# A nanobody at the surface of a Photobacterium EAL domain-containing protein

The target, possibly a single domain of this protein: MGTISNGLFLMCNQKSVITKKTIIDGLSHNLFINNYQPIYNVEDNSLNGVEVLLRFKSPYLGDISPEHFIASAERENLISELFFFSANQAIKDLNYNHRLKKISINISPSTLNVPYLYRWLRDKCKDNCIPNKNVTLEITENVEYIETKTSLENIEKLKLLGFGLSIDDFGTGYSSLSRLRAIPFTELKIDKMFIENITTNYSDRKIIEHLVDLTQSMGLQTVAEGIENLETYRIVKDLGVNLCQGYFFHKPMTIDDILNVSI

The starting nanobody: QVQLQESGGGLVQPGGSLRLSCAASGFDFRGAQMYWVRQAPEKGLEWVSVIGVPGLFIYYADSVKGRFTVSRDNAKNTLYLQMNSLKPEDAAQYYCAKQRKGKYSDYDDVRGQGTQVTVSS

Predicted structure:
Amino acid sequence: MGTISNGLFLMCNQKSVITKKTIIDGLSHNLFINNYQPIYNVEDNSLNGVEVLLRFKSPYLGDISPEHFIASAERENLISELFFFSANQAIKDLNYNHRLKKISINISPSTLNVPYLYRWLRDKCKDNCIPNKNVTLEITENVEYIETKTSLENIEKLKLLGFGLSIDDFGTGYSSLSRLRAIPFTELKIDKMFIENITTNYSDRKIIEHLVDLTQSMGLQTVAEGIENLETYRIVKDLGVNLCQGYFFHKPMTIDDILNVSI
Amino acid sequence: QVQLQESGGGLVQPGGSLRLSCAASGFDFRGAQMYWVRQAPEKGLEWVSVIGVPGLFIYYADSVKGRFTVSRDNAKNTLYLQMNSLKPEDAAQYYCAKQRKGKYSDYDDVRGQGTQVTVSS
């Protein structure tokens, strides 16, 4: 009893200063690994795709929270290195031999400003025989976006090449409508904050209803996050949401688990 | 202050080889993603290659893939570009660059003065 508590206490109280060296060492020693969150077709509950979720597992520091190592990678200008590592592994792991329609990969604004991004993604998909349309880049609303010449070129080229573009955490941050106008998104993700209260909050339900109407008029797909029970699933289905994910279906899974999922 | 100095350019025949070097100082070279870019007369800057941290991520422009090899010597704070099977189209001023800390600018990369590569037919 005390031994387990002491071990957990040490991990919780360890001053986890995630430094530039920690991240570089993690890359050098293969301490980063992808987990995958399944995404389901709401209509028939069939598997549609996955969201790629990068994890950092250190033999000395334990499992390092994405909140902490991502924040450090942003500060230390290493977030693009993590993106290219994670995307490369996901595309290789989930090549054309799978039934998946979508591989969703989170991307930061600073990575959108990398001049070779669209060429790299094109090449990776080609080399692994994955249609570009099966790869979606998720851009979060709550991160400040700056329209640079390079980022706009990447967005334009990615769209022309057929990649998916998803706005994540819609309605929770900066200039949501301005981003919908500026970026040719193909998908909108409804944040779990609206989903978790959908059974008891009339305003949240109406917001979702209007978001579905908006996405339909713009030709976008909708994804509901944070589905934790059957009642919530039924409501999002009735509202016309296209895709969903959440612990009601599955928690994030390893590559082996994803490859074994039949339904 | 960041300093980047390119060298190793020169005149070479088509099909020949050159090795460019970039000496770096004034920053943590080991922790910086490094680039090669080039500019031919009356053309804009063209991205050539990148080498990441810790040096495992490497990517090339289509125009040079298979002919150019980027590498880094972190002990000597030096970036290299081995250029084989050179073509007249490769003639340009070559620059090494590092991404400036700060995620929001197209034009904040720091680069050196460049070194000239000329390919004569």
């Amino acid at each position: 009893m005390g031994t387990i508590s002491n071990g957990l206490f040490l991990m919780c109280n360890q001053k986890s200063v995630i430094t530039k060296k920690t991240i570089i060492d993690g890359l050098s020693h293969n301490l980063f690994i992808n987990n995958y969150q399944p995404i389901y077709n709401v209509e028939d509950n069939s598997l549609n795709g996955v969201e790629v979720l990068l994890r950092f597992k250190s033999p000395y520091l334990g499992d390092i929270s994405p909140e902490h190592f991502i924040a450090s990678a942003e500060r230390e200008n290493l977030i693009s290195e993590l993106f290219f590592f994670s995307a490369n592994q996901a595309i290789k792991d989930l090549n054309y031999n799978h039934r998946l329609k979508k591989i969703s990969i989170n991307i930061s604004p600073s990575t959108l400003n990398v001049p070779y991004l669209y060429r790299w993604l094109r090449d990776k998909c080609k080399d692994n025989c994955i249609p570009n349309k099966n790869v979606t880049l998720e851009i979060t609303e709550n991160v400040e976006y700056i329209e640079t010449k390079t980022s706009l070129e990447n967005i334009e080229k990615l769209k022309l090449l057929g990649f998916g573009l998803s706005i994540d955490d819609f309605g929770t941050g900066y200039s949501s409508l301005s981003r919908l106008r500026a970026i040719p998104f193909t998908e909108l993700k409804i944040d779990k904050m609206f989903i978790e209260n959908i059974t008891t909050n009339y305003s949240d339900r109406k917001i979702i209803e209007h978001l579905v109407d908006l996405t339909q008029s713009m030709g976008l797909q909708t994804v509901a996050e944070g589905i934790e029970n059957l009642e919530t699933y039924r409501i999002v289905k009735d509202l016309g949401v296209n895709l969903c994910q959440g612990y009601f279906f599955h928690k994030p899974m390893t590559i082996d688990d994803i490859l074994n999922v039949s339904i | 202050q960041v300093q980047l100095q390119e060298s190793g350019g020169g005149l070479v025949q088509p099909g020949g080889s050159l090795r460019l070097s970039c000496a770096a100082s004034g920053f943590d070279f080991r922790g910086a993603q490094m680039y090669w870019v080039r500019q031919a007369p009356e053309k804009g800057l063209e991205w050539v290659s990148v080498i990441g941290v810790p040096g495992l991520f490497i990517y090339y422009a289509d125009s040079v893939k298979g002919r150019f090899t980027v590498s880094r010597d972190n002990a000597k704070n030096t970036l290299y570009l081995q250029m084989n099977s050179l073509k007249p189209e490769d003639a340009a001023q070559y620059y090494c660059a590092k991404q400036r800390k700060g995620k929001y600018s197209d034009y904040d990369d720091v680069r050196g003065q460049g070194t000239q590569v000329t390919v004569s037919s």

On the target, the site includes helical surfaces around I24, E81 and W120, and a loop carrying P115 and Y116. The nanobody meets it with its three binding loops, CDR1 to CDR3, and some framework residues. Numbering runs sequentially along each chain, without an antibody scheme. All structures and binding changes here are computed predictions, not laboratory observations. Each variant is made from, and compared with, the best sequence so far, called the working design.

## CDR1 and the middle of CDR3

Binder Q33, in CDR1, hydrogen-bonds to target E81. The substitution under evaluation is Q33N, and the variant is predicted to bind far more loosely than the starting design. It cannot be placed reliably on the target. Asparagine keeps the amide but is one carbon shorter, so reach may be the problem.

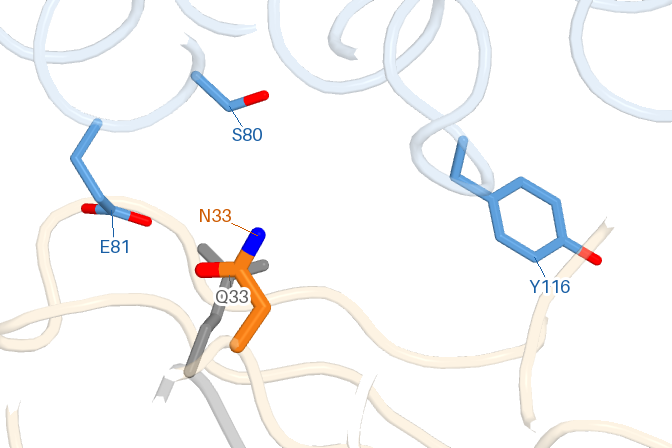
Q33N beside target S80, E81 and Y116, with the old side chain gray, the new one orange and target residues blue. Only one of the repeated predictions is pictured each time, with dashes for its possible hydrogen bonds; the text counts only contacts that most of the models share.

Binder K103, in CDR3, only grazes target E74. Given K103S, the nanobody is expected to bind better, and this variant becomes the working design. The serine makes no lasting contact, so the contacts leave the gain unexplained.

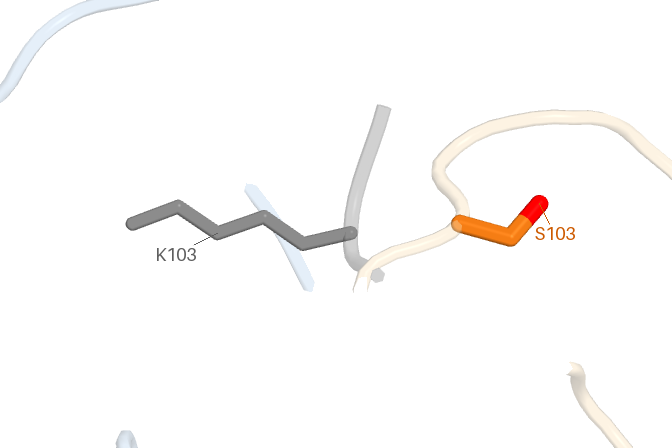
K103S, with the old binder laid onto the new pose and no target residue near enough to draw.

## CDR2 against the I24 helix

Binder L56 brushes target L27 and S28. With L56N, predicted binding is about the same, and leucine stays. The asparagine has no steady partner, while binder Q33 gains a hydrogen bond to target Y116 and binder V53 settles against target E81. Leucine's glancing contacts seem to matter little.

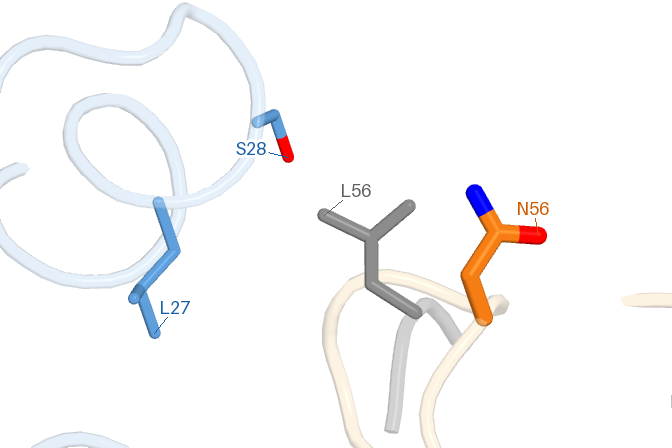
L56N beside target L27 and S28.

In the working design, binder P54 rests on target I24. Here the substitution is P54V, and the result is a tighter predicted binder, which is carried forward. Valine lies against target I24, L27 and S28, and binder V53 adds packing on target E81. A branched hydrophobic residue, free of proline's backbone constraint, probably fits this helix more closely.

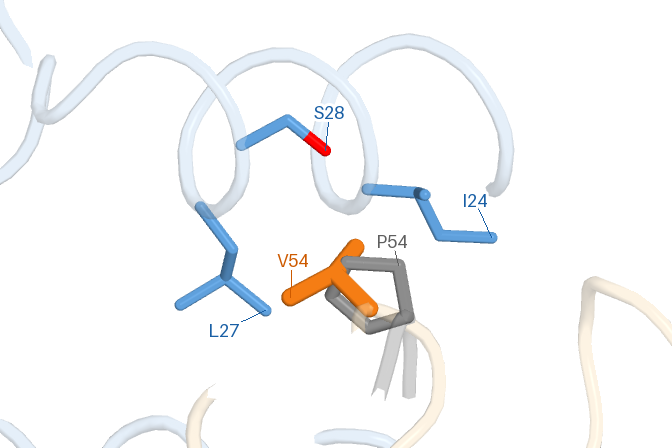
P54V beside target I24, L27 and S28.

## CDR3 and the surface around target Y116

Binder Y104 lies against target S110 and N113, with a backbone hydrogen bond to the latter. If the nanobody receives Y104F, it is expected to bind much as before, so tyrosine stays. Phenylalanine keeps only the packing on target N113, suggesting that the hydroxyl and the lost contacts contribute little.

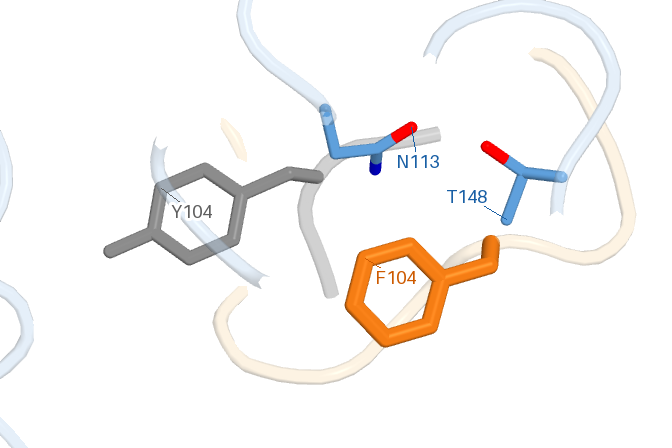
Y104F near target N113 and T148, with the old binder laid onto the new pose.

Binder Q99 makes slight contact with target N77. For Q99N, modelled binding roughly matches the working design, which is retained. Asparagine grazes the same residue, so side-chain length appears unimportant between these two amides.

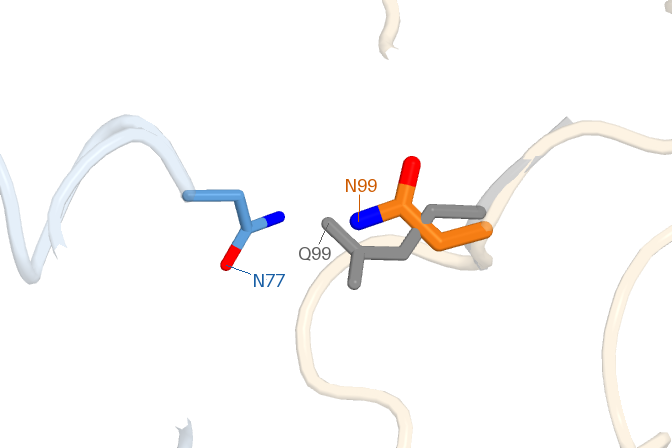
Q99N beside target N77.

Binder Y35, in CDR1, just reaches target Y116. The variant carrying Y35S is computed to bind about as tightly and is not adopted. Serine loses that contact and the nanobody shifts: binder V50 and V53 give up packing, while binder R30 meets target I24 and forms a salt bridge with target D25, though near the like charge of target K21. These changes may cancel.

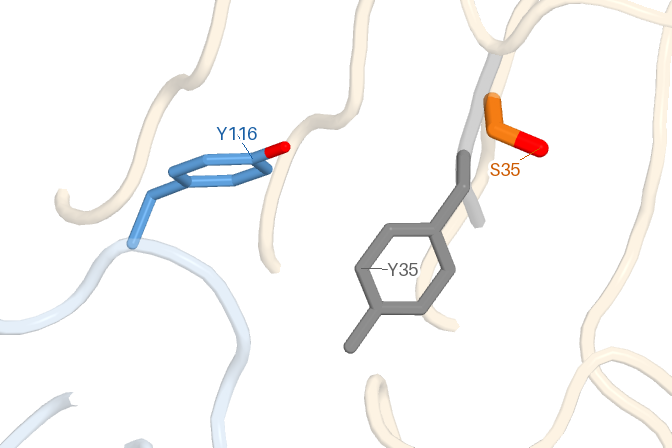
Y35S beside target Y116.

Binder K101 lightly touches target N77. Given K101Y, the nanobody is expected to bind far worse. Yet tyrosine packs against target N77 and S110 and hydrogen-bonds to the latter, and binder D106 gains packing on target K149. The contacts do not explain the loss, a reminder that adding them need not improve a design.

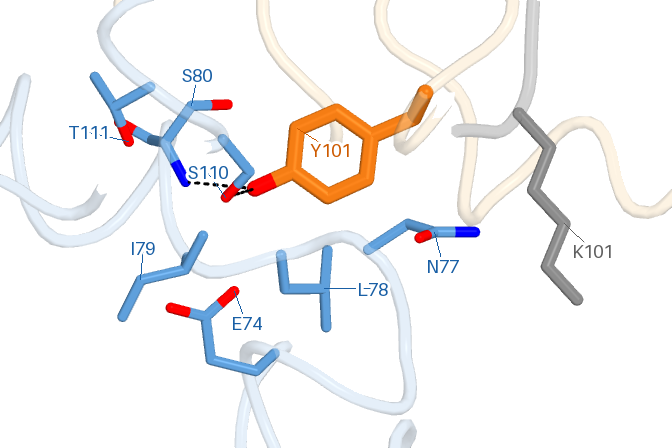
K101Y among target residues including N77, L78 and S110, with the old binder laid onto the new pose.

## CDR2 across the target helices

Binder Y59 packs against target Y116 and W120, and hydrogen-bonds to target D123 and the backbone of target R119 and W120. With Y59H, predicted binding is looser. Histidine touches target Y116 and R119 but makes none of those bonds, and the pose moves, costing binder W47, V50 and V53 some packing. Tyrosine's longer reach and hydroxyl probably help anchor this side.

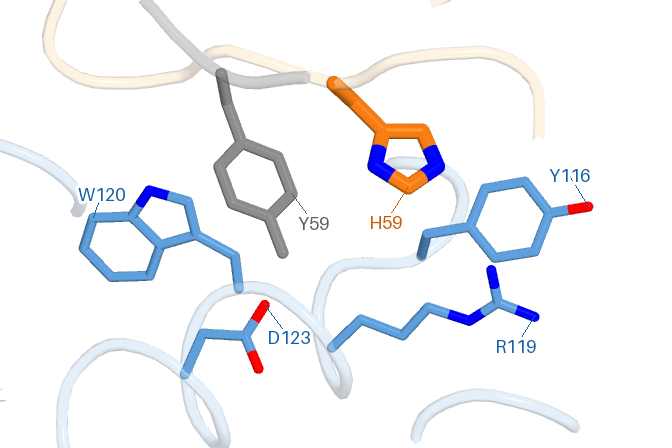
Y59H beside target Y116, R119, W120 and D123.

Binder L56 now grazes only target L27. The substitution considered is L56P, and the variant is a looser binder in the model. Proline makes no steady contact, although contacts appear elsewhere, including a salt bridge from binder K101 to target E76. Since asparagine is tolerated here, proline's constraint on the backbone is a likelier cause than the loss of leucine.

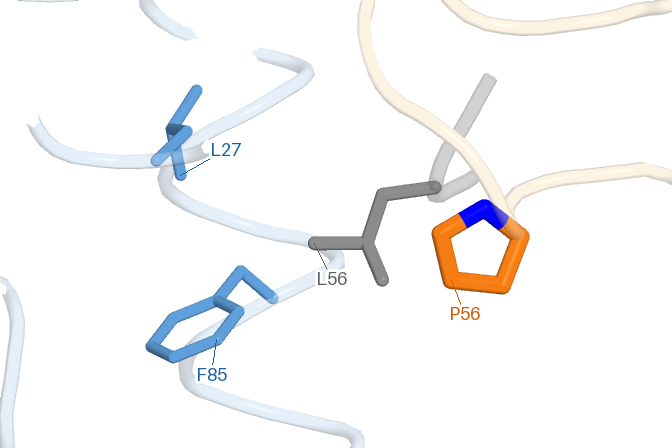
L56P beside target L27 and F85.

Binder V53 nestles against target I24, L78 and E81, with a backbone hydrogen bond to that glutamate. If it undergoes V53A, binding is predicted to be far worse. Alanine keeps the bond but loses the packing, and binder G31, V50 and V54 also lose contacts, despite gains elsewhere. A methyl group seems too small for this space.

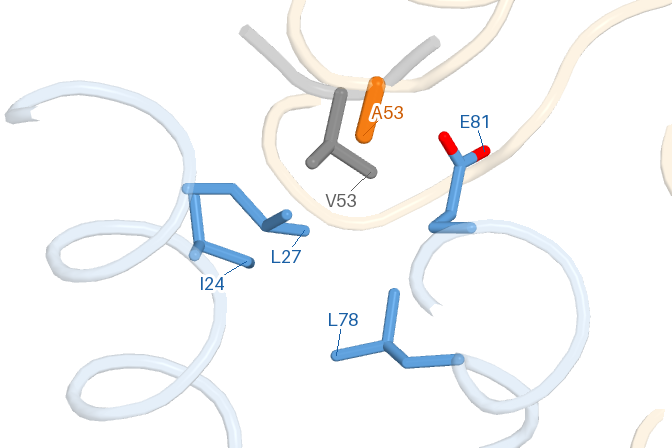
V53A beside target I24, L27, L78 and E81.

V53F puts an aromatic ring in place of the same valine, against target I24, L78 and E81. For this variant, computed binding is far looser, and no dependable pose emerges. The ring probably overfills the space; together with alanine, it suggests a narrow size preference. Valine stays.

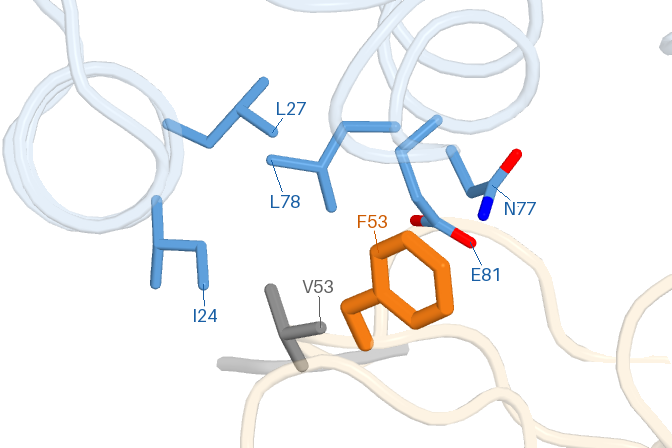
V53F beside target I24, L27, N77, L78 and E81.

## The base of CDR3, and CDR1

Binder D108 has no stable contact with the target. The substitution evaluated is D108F, and the resulting nanobody is predicted to bind far more tightly, becoming the working design. Phenylalanine packs against target P115. Binder Y107 gains packing on target N113 and binder D28 a salt bridge with target K20, while binder V53 and D106 lose some contact. Aromatic rings pair well with proline, so covering this nonpolar patch plausibly drives the gain.

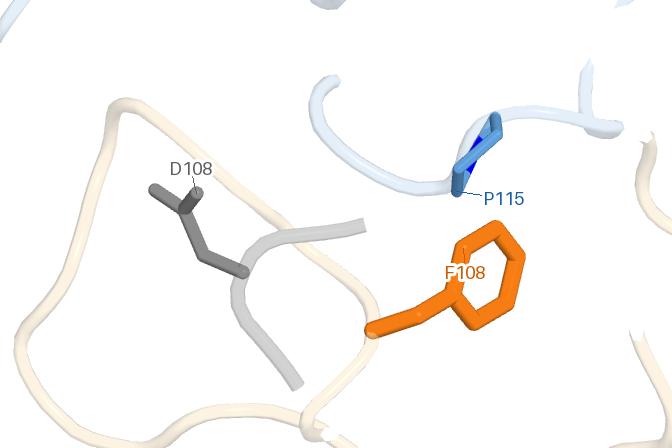
D108F beside target P115, with the old binder laid onto the new pose.

Binder Q33 now hydrogen-bonds to target S80 and E81 and also packs against the glutamate. Given Q33L, the nanobody is expected to bind far worse. Leucine only skims target E81, F84 and V114, and the pose shifts, forming some new contacts but pulling binder V50 and F57 off target Y116. As asparagine also fares badly, this position apparently needs both glutamine's amide and its length.

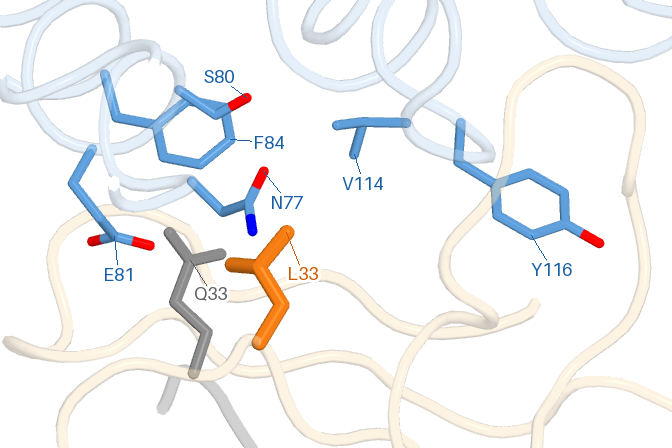
Q33L among target residues including S80, E81, F84 and V114.

## Along the CDR3 loop

Binder Y104 now rests on target I146. With Y104G, modelled binding is about unchanged, and the substitution is not kept. Glycine merely brushes target T148. Tolerance of both phenylalanine and glycine suggests that this ring contributes little.

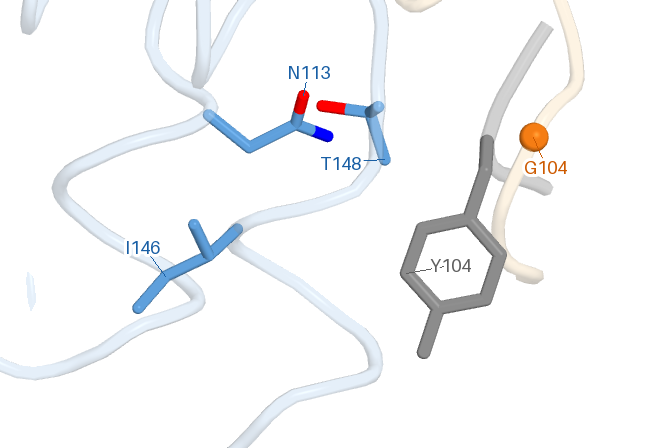
Y104G near target N113, I146 and T148.

Binder K101 has no consistent partner in this working design. The variant with K101Q is predicted to be about as tight a binder, so lysine remains. Glutamine just reaches target N77. The charge seems dispensable, hinting that tyrosine's earlier penalty involves its bulk or shape.

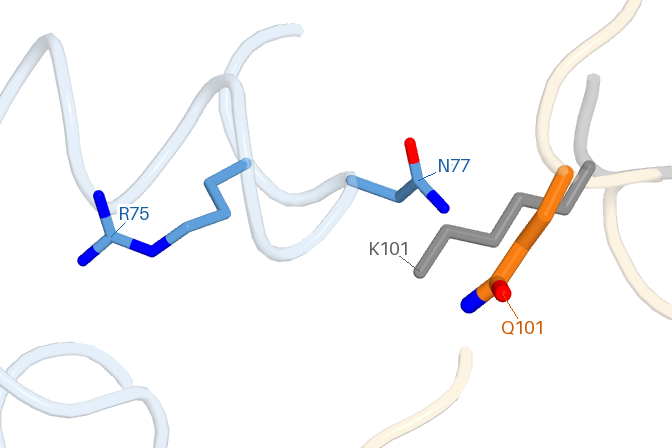
K101Q beside target R75 and N77.

Binder R100 likewise lacks a steady target contact. If given R100G, the nanobody is expected to bind much the same, and arginine stays. Glycine finds no partner either, though binder Y104 gains packing on target K149. This side chain probably lies outside the functional interface.

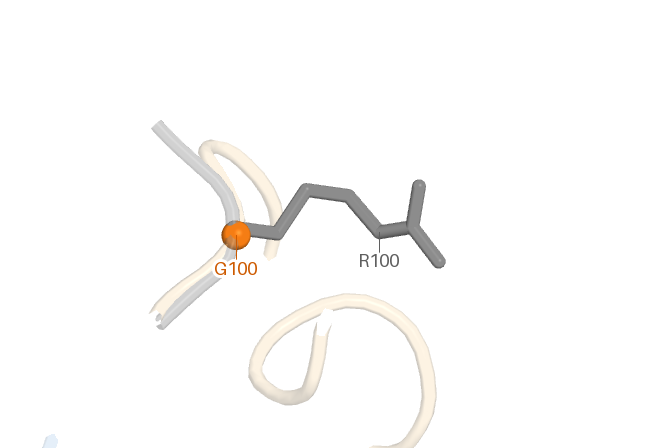
R100G, with no target residue near enough to draw.

## The whole interface

The best design overall carries K103S, P54V and D108F. It is predicted to bind far better than the start, with a confidently modelled interface.

Its sequence: QVQLQESGGGLVQPGGSLRLSCAASGFDFRGAQMYWVRQAPEKGLEWVSVIGVVGLFIYYADSVKGRFTVSRDNAKNTLYLQMNSLKPEDAAQYYCAKQRKGSYSDYFDVRGQGTQVTVSS

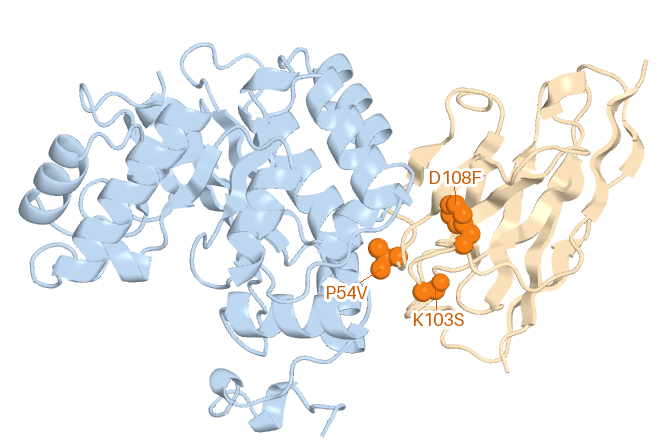
The final complex, with the target pale blue, the binder pale orange and side chains that differ from the start as orange spheres.

The predictions favor a close fit around target E81: glutamine at binder position 33 to hydrogen-bond with target S80 and E81, and valine at 53 against target I24 and L78. Beside these, they favor valine at binder 54, on target L27 and S28.

They also favor aromatics along the target's P115 loop and W120 helix, with binder F108 on the proline and binder Y59 both packing and hydrogen-bonding. Binder W47, V50 and F57 surround target Y116, and binder D28, D62 and K65 form salt bridges with target K20, R122 and D123, respectively, though no variant tests these six directly.

Serine is preferred to lysine at binder 103 for reasons that are unclear, while binder positions 35, 99, 100 and 104 tolerate the substitutions tried. In the binder, the predictions argue against shortening Q33 or making it nonpolar, shrinking or greatly enlarging V53, and placing proline at 56, histidine at 59 or tyrosine at 101.